Q: The target is the bacterial HTH-type transcriptional activator HxlR: MDRTMILDAYDPQCPIRNILARMSDKWSLLVIYTLSQIEKMRFGDLRRAIPDISQKMLTVTLRTLEEDGFVTRTIYPEVPPRVEYALTIRAHSLLPHIQSLIVWAKENMEPIICDRKKAAGGKR

The starting design is a 67-residue minibinder: GMSEEEIREGVRAAKTPKEQLAFLRRLKRANPNFWDNLDLVVEVAKEQFDDETMDQIEALVHDVAIQ

A model of the two together, with the target as the first chain:
């Protein structure tokens, strides 16, 4: 094991800590996953696909993803104008890791919820 | 800055996406915390526009916010 890799994990500025800080809300990975299901989506399509996300939260999330190179925003000069979001190559490279996390979550959610309920009900 | 009632009135008075854009730019200049107004603008706009037009308005609100 490379000593540099071990020390990087404990550095507050390490890549994984930086990425997690930028994607700290629940929406970033969900938006990436949603865009992977349909090659291109408009803002309203994303809102409908994620019905509990607010206008502000989707706007913040898309801006952060665009700044970090995970999504592109393309404007088509139609009447009315059509604006589409799509994943970049960088986001596609992240997708297998997101999908693995989703599979893991699906397999573990029932036991997690069960344990959470035991903890909440354990106060006597 | 512009009050919640003034925002509601302005959104209701803007009958087209073009008029909404003009109002949104005025609102952004008036309110330093424009980002806190986004959900209110969309909520009020839904009162008068169909789903297809609302897609355009939601995109305009987003575009104004990020510029």

Which part of the target matters here?

A: The site takes in the target's helical residues Phe43, Gly44, Arg47, Arg48, Gln55, Lys56, Thr59, Val60, Leu62 and Arg63, its strand residues Arg73, Ile75, Val83 and Tyr85, and its loop residues Arg42, Ser54, Pro80 and Pro81. All structures and outcomes here are computed predictions, not measurements. Each trial alters the best design so far, called the reference, and is compared with it. The first reference is the starting design, which has no reliable placement on the target.

Q: Does the binder bind the target better with E58M and I66Y?

A: No, it is predicted to bind worse. In binder helix 4, methionine removes a negative charge and tyrosine puts a ring in place of a branched side chain. Neither design is placed reliably, so contacts cannot say which change is responsible.

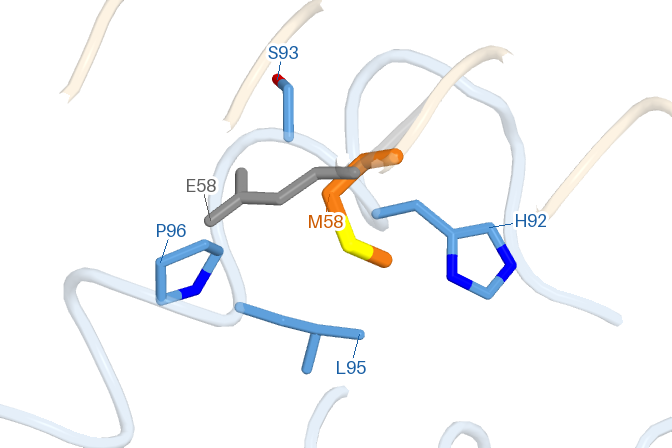
E58M near target His92, Ser93, Leu95 and Pro96, with the old binder laid onto the new pose, the old side chain gray, the new one orange and target residues blue. In every panel, a dashed line is a polar contact in that particular model; some don't hold up in repeat predictions, and the text doesn't count them.

Q: Can H62Q be regarded as beneficial for engaging the target?

A: No, it is predicted to be detrimental. Glutamine can still form hydrogen bonds at this helix 4 position, but it lacks histidine's flat ring. That shape may matter, though both poses are too uncertain to show how.

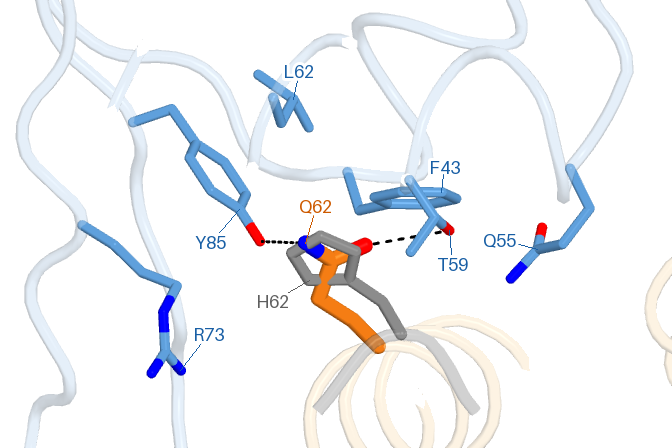
H62Q beside target Phe43, Thr59 and Tyr85.

Q: After Q56D, does the binder bind more or less avidly?

A: Apparently neither; predicted binding looks about the same. A neutral amide in helix 4 becomes a shorter acid, and the binder still has no dependable position. The start remains the reference.

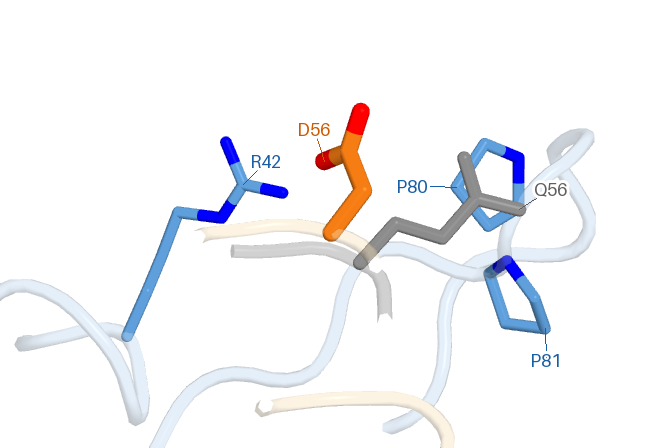
Q56D with target Arg42, Pro80 and Pro81.

Q: Any binding benefit from L38Q with D63Y?

A: Yes, a large predicted benefit, and the binder now takes a defined pose. Its Gln38, in helix 3, lies against target Gln55, Lys56 and Thr59 and hydrogen-bonds to that threonine. Its Tyr63, in helix 4, rests on target Ile75, Pro81 and Val83. An amide plausibly suits the polar patch better than leucine, and a ring suits the nonpolar patch better than aspartate, but the trial cannot divide the credit. Both enter the new reference.

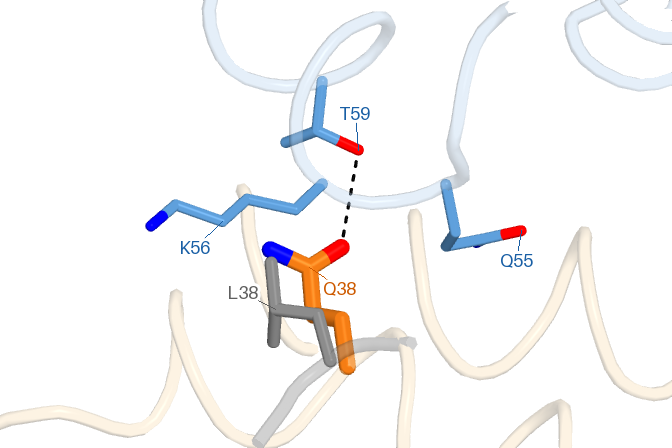
L38Q beside target Gln55, Lys56 and Thr59.

Q: Briefly: I66Q and binding?

A: It greatly impairs predicted binding. Binder Ile66, near the end of helix 4, sits against Arg73, Ile75 and Val83 on the target's strands. With glutamine the pose becomes uncertain, suggesting that a polar amide substitutes poorly for that hydrophobic packing.

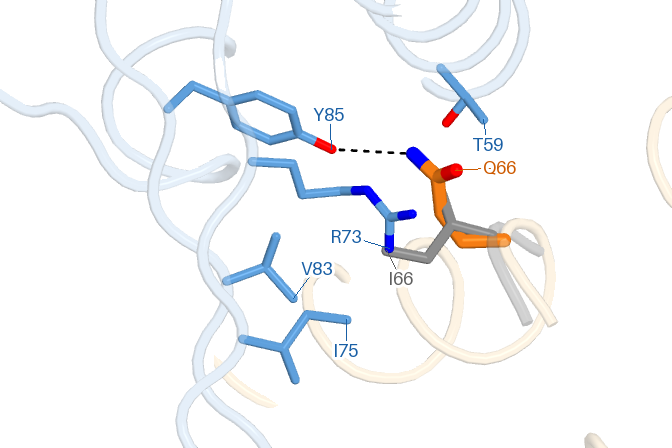
I66Q with target Arg73, Ile75 and Val83.

Q: Does the binder bind better with V61L?

A: No, about the same in the prediction. Either side chain reaches from helix 4 to target Gln55, although binder Gln38 loses its own contact with that residue. The extra carbon finds no new partner, and the reference keeps valine.

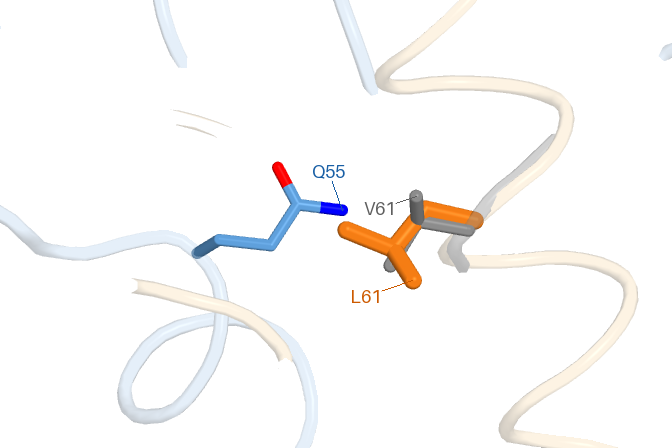
V61L next to target Gln55.

Q: Is H62V beneficial for engaging the target?

A: No, it is predicted to be highly detrimental. Binder His62 nestles against target Phe43, Thr59, Val83 and Tyr85, hydrogen-bonding to the threonine and the tyrosine. Valine's side chain offers neither a ring nor hydrogen bonds, which may be why the binder can no longer be placed with confidence.

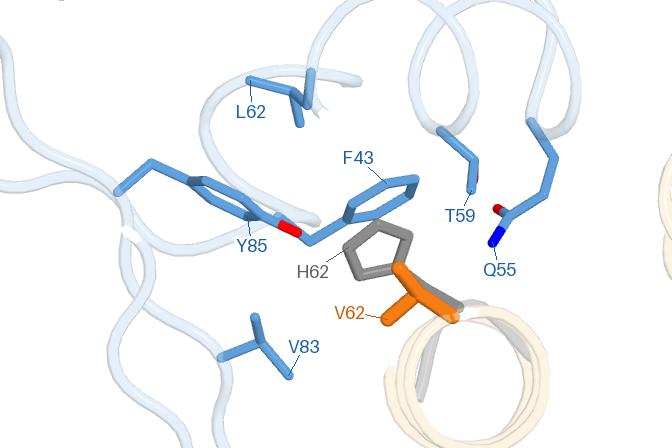
H62V among target Phe43, Thr59, Val83 and Tyr85.

Q: After E58Q, is binding more or less avid?

A: Apparently neither, as modelled. Binder Glu58 forms a salt bridge with target Arg47 and meets target Gln55 through packing and a backbone hydrogen bond. Glutamine keeps the Gln55 contacts and hydrogen-bonds to both residues. Meanwhile binder Asp55 takes up a salt bridge with Arg47, and the like charge of binder Lys46 is no longer near that arginine. These shifts may offset the lost charge. The reference stays as it is.

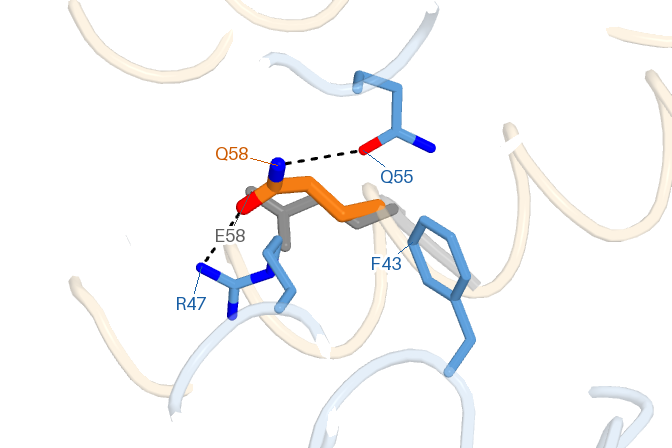
E58Q with target Phe43, Arg47 and Gln55.

Q: Any binding benefit from Q38E?

A: No predicted benefit, and no harm. Glutamate has nearly the shape of glutamine, touches the same target Gln55, Lys56 and Thr59, and keeps the hydrogen bond to Thr59. A negative charge seems to add little even beside the lysine, so Gln38 stays in the binder.

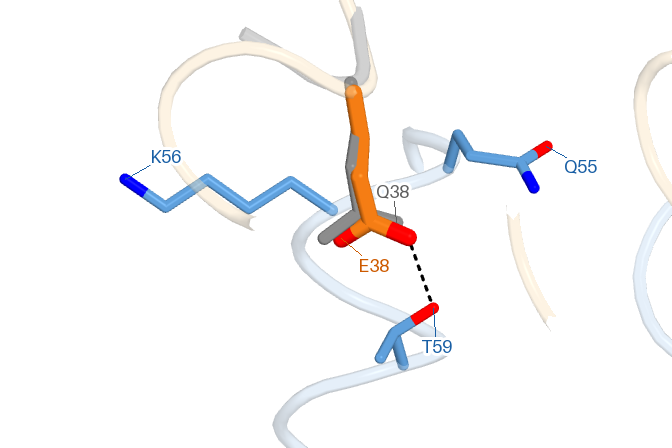
Q38E beside target Gln55, Lys56 and Thr59.

Q: Briefly: I66A and binding?

A: It impairs predicted binding severely, and the pose is no longer dependable. Alanine is nonpolar and favors helices, but is probably too short to cover target Arg73, Ile75 and Val83 as isoleucine does. The position seems to need bulk too.

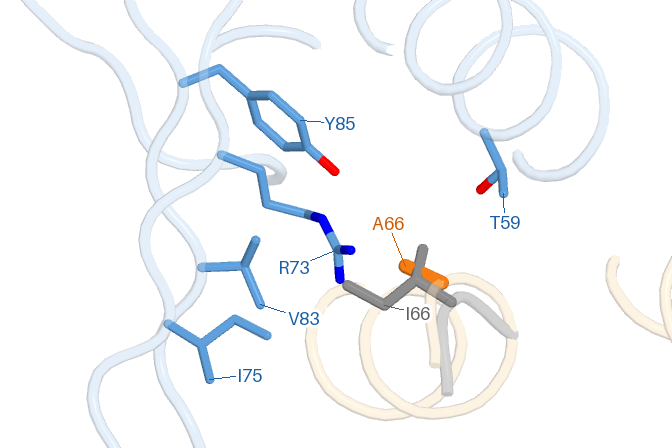
I66A near target Arg73, Ile75 and Val83.

Q: Does the binder bind the target better with H62F?

A: No, far worse by prediction, with no trustworthy placement. Phenylalanine supplies a ring, but a larger one that cannot make histidine's hydrogen bonds to target Thr59 and Tyr85. Together with glutamine and valine, it suggests that this spot favors a compact ring and polar atoms in the same side chain.

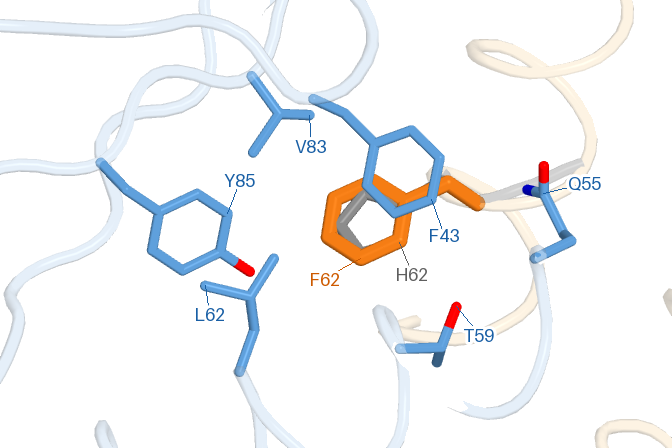
H62F among target Phe43, Thr59, Val83 and Tyr85.

Q: Can I66R be regarded as beneficial?

A: No, it is detrimental in the prediction. Arginine gives up target Ile75 and Val83, lies along target Thr59, Arg63 and Arg73, and forms a salt bridge with the target's Glu66. It also brings positive charge close to Arg73. Binder Trp35 and Leu60 gain contacts with target Lys56 and Pro80 respectively, but binder His62 loses Val83 and binder Tyr63 loses Ile75. Repulsion and poorer coverage of the strands probably outweigh the gains.

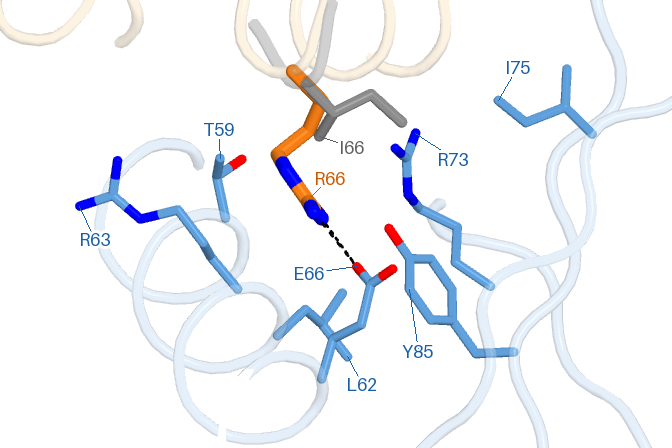
I66R with target Thr59, Arg63, Glu66 and Arg73.

Q: After R29K and I66S together, does the binder bind more or less avidly?

A: Less avidly, the prediction suggests. Binder position 29, in helix 2, makes no lasting target contact with either residue. Ser66 only grazes target Thr59, Arg73 and Tyr85, without isoleucine's packing. Binder Trp35 also shifts from target Val60 and Arg63 to Gln55 and Lys56, and binder Asp36 loses its salt bridge to that lysine. Serine is the likelier cause, though the trial does not isolate it.

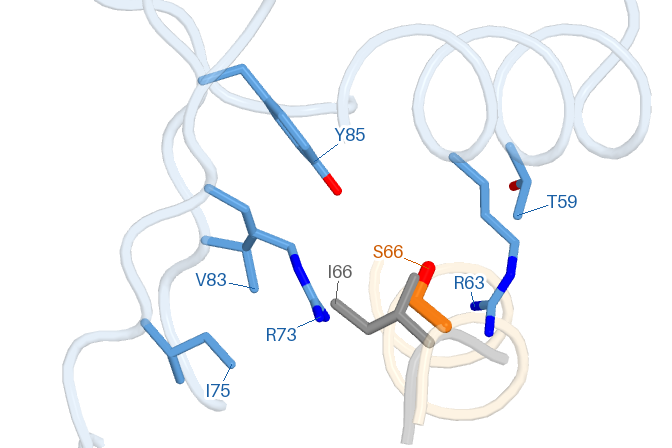
I66S near target Thr59, Arg73, Ile75, Val83 and Tyr85.

Q: Any binding benefit from E58L?

A: Neither benefit nor harm is predicted. Leucine replaces the salt bridge to target Arg47 with packing, and retains the packing and backbone hydrogen bond with target Gln55. Again binder Asp55 pairs with Arg47, and binder Lys46 is no longer close to it. Binder Gln38 loses its hydrogen bond to target Thr59. The charge at 58 looks dispensable, but the reference is unchanged.

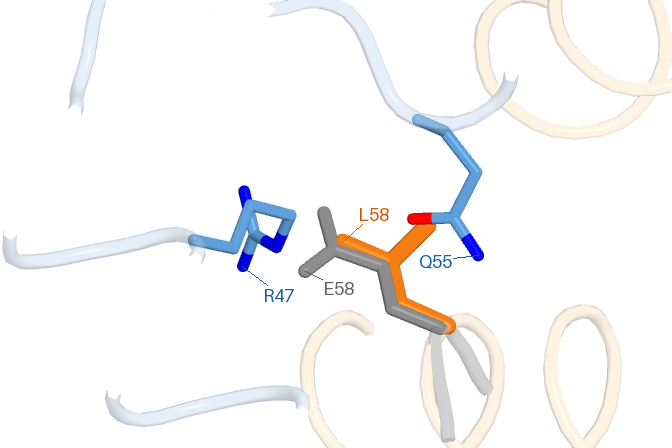
E58L beside target Arg47 and Gln55.

Q: Briefly: A59Q and binding?

A: It improves predicted binding. Binder Ala59, in helix 4, hardly reaches target Pro81, whereas glutamine lies against target Arg42 and hydrogen-bonds to it. Binder Asp55 gains a salt bridge to the same arginine. The longer polar side chain seems to bring that loop residue into the interface, and this design becomes the reference.

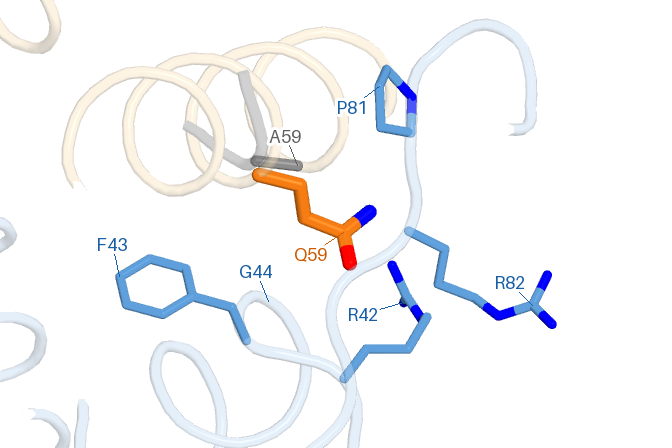
A59Q with target Arg42, Phe43 and Pro81.

Q: Does the binder bind better with V42Y?

A: No, it is predicted to bind far worse. Binder Val42, in helix 3, touches target Gln55. Tyrosine keeps that contact and adds a hydrogen bond, and binder Glu58 gains packing against target Phe43 and Arg47. However, binder Trp35 loses target Val60 and Arg63, and binder Asp36 loses its salt bridge with target Lys56. The large ring may disturb the seating of helix 3, costing more than its local contacts return.

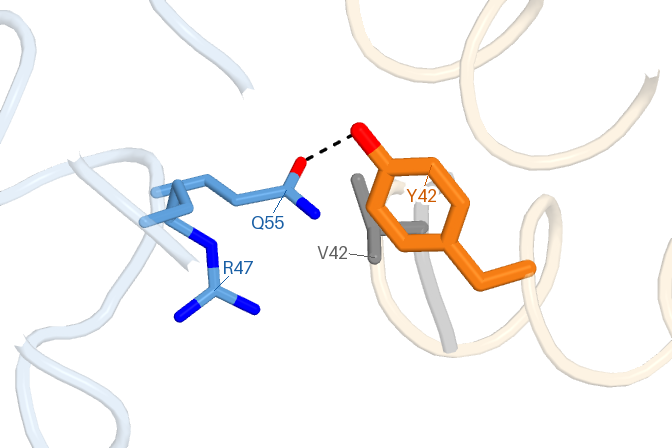
V42Y next to target Arg47 and Gln55.

Q: Can Q38T with D55S be regarded as beneficial for engagement?

A: No, the pair is predicted to be very detrimental. Binder Gln38 rests on target Gln55 and Thr59, with a hydrogen bond to the latter, while the shorter threonine just brushes Gln55 and Lys56. In helix 4, binder Asp55 forms salt bridges with target Arg42 and Arg48, while serine only skims target Gly44, Asp45 and Arg48. Binder Gln59 also loses its hydrogen bond to Arg42. Lost reach, lost charge or both could be responsible.

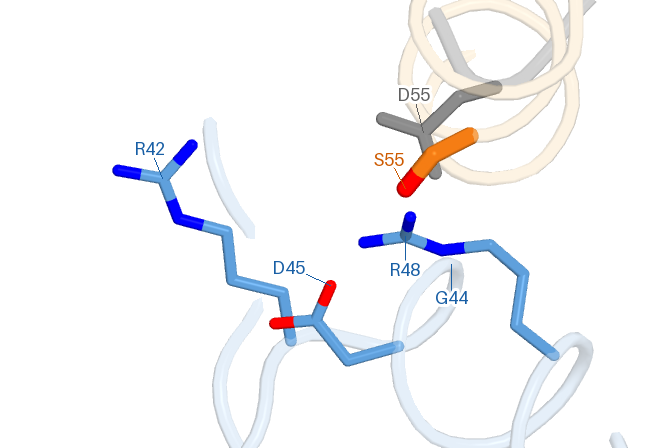
D55S with target Arg42, Gly44, Asp45 and Arg48.

Q: After D36E, is binding more or less avid?

A: Apparently neither; computed binding is much the same. Both acids form a salt bridge from binder helix 3 to target Lys56, whose flexible side chain can presumably accommodate the extra length. The reference keeps Asp36.

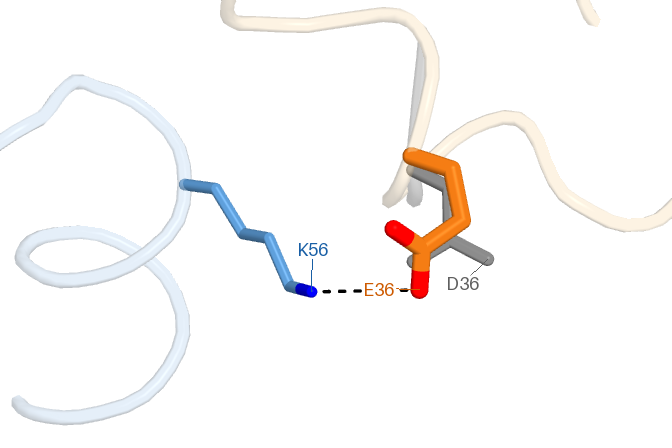
D36E beside target Lys56.

Q: Any binding benefit from W35V?

A: Yes, a predicted benefit, and the change is carried forward. Binder Trp35, in helix 3, leans on target Thr59, Val60 and Arg63, while valine makes only glancing contact with target Lys56, Val60 and Arg63. Binder Asp39 gains packing against Lys56. A smaller residue may let the helix settle more comfortably, but the contacts do not fully explain the gain.

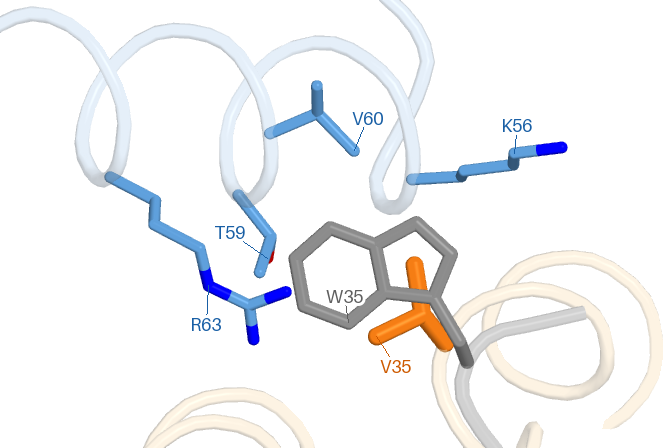
W35V near target Lys56, Thr59, Val60 and Arg63.

Q: Which design is best overall?

A: The one carrying W35V, L38Q, A59Q and D63Y, which has a confidently predicted interface and ranks far above the start. Its sequence is: GMSEEEIREGVRAAKTPKEQLAFLRRLKRANPNFVDNQDLVVEVAKEQFDDETMDQIEQLVHYVAIQ

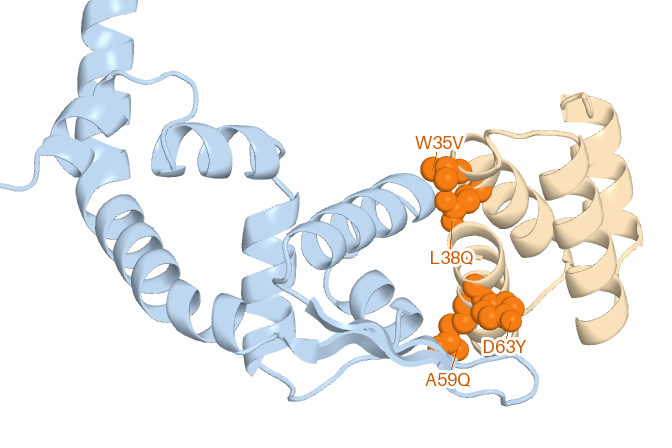
The whole final complex, with the target pale blue, the binder pale orange and the side chains that differ from the start as orange spheres.

Q: What does this target want from a binder?

A: The predictions favor a helix 4 that covers the target's strands. Binder His62 combines ring packing with hydrogen bonds to target Thr59 and Tyr85, and Ile66 supplies hydrophobic bulk against target Ile75 and Val83. Binder Tyr63 adds a ring on the same patch, though its benefit is seen only together with Gln38.

Around that core, they favor polar side chains that reach their partners: glutamine or glutamate at binder position 38 for target Thr59, and glutamine at binder position 59 for target Arg42. The modelled interface also pairs an acid at binder position 36 with target Lys56, and binder Asp55 with target Arg42 and Arg48. Binder Asp39 hydrogen-bonds to target Ser54 and the adjoining backbone.

Binder position 58 tolerates glutamine or leucine, and 61 tolerates leucine. The predictions argue against replacing the binder's His62 or Ile66, against shortening its Gln38 and Asp55 together, and against large rings in helix 3 at positions 35 and 42, where valine fares better.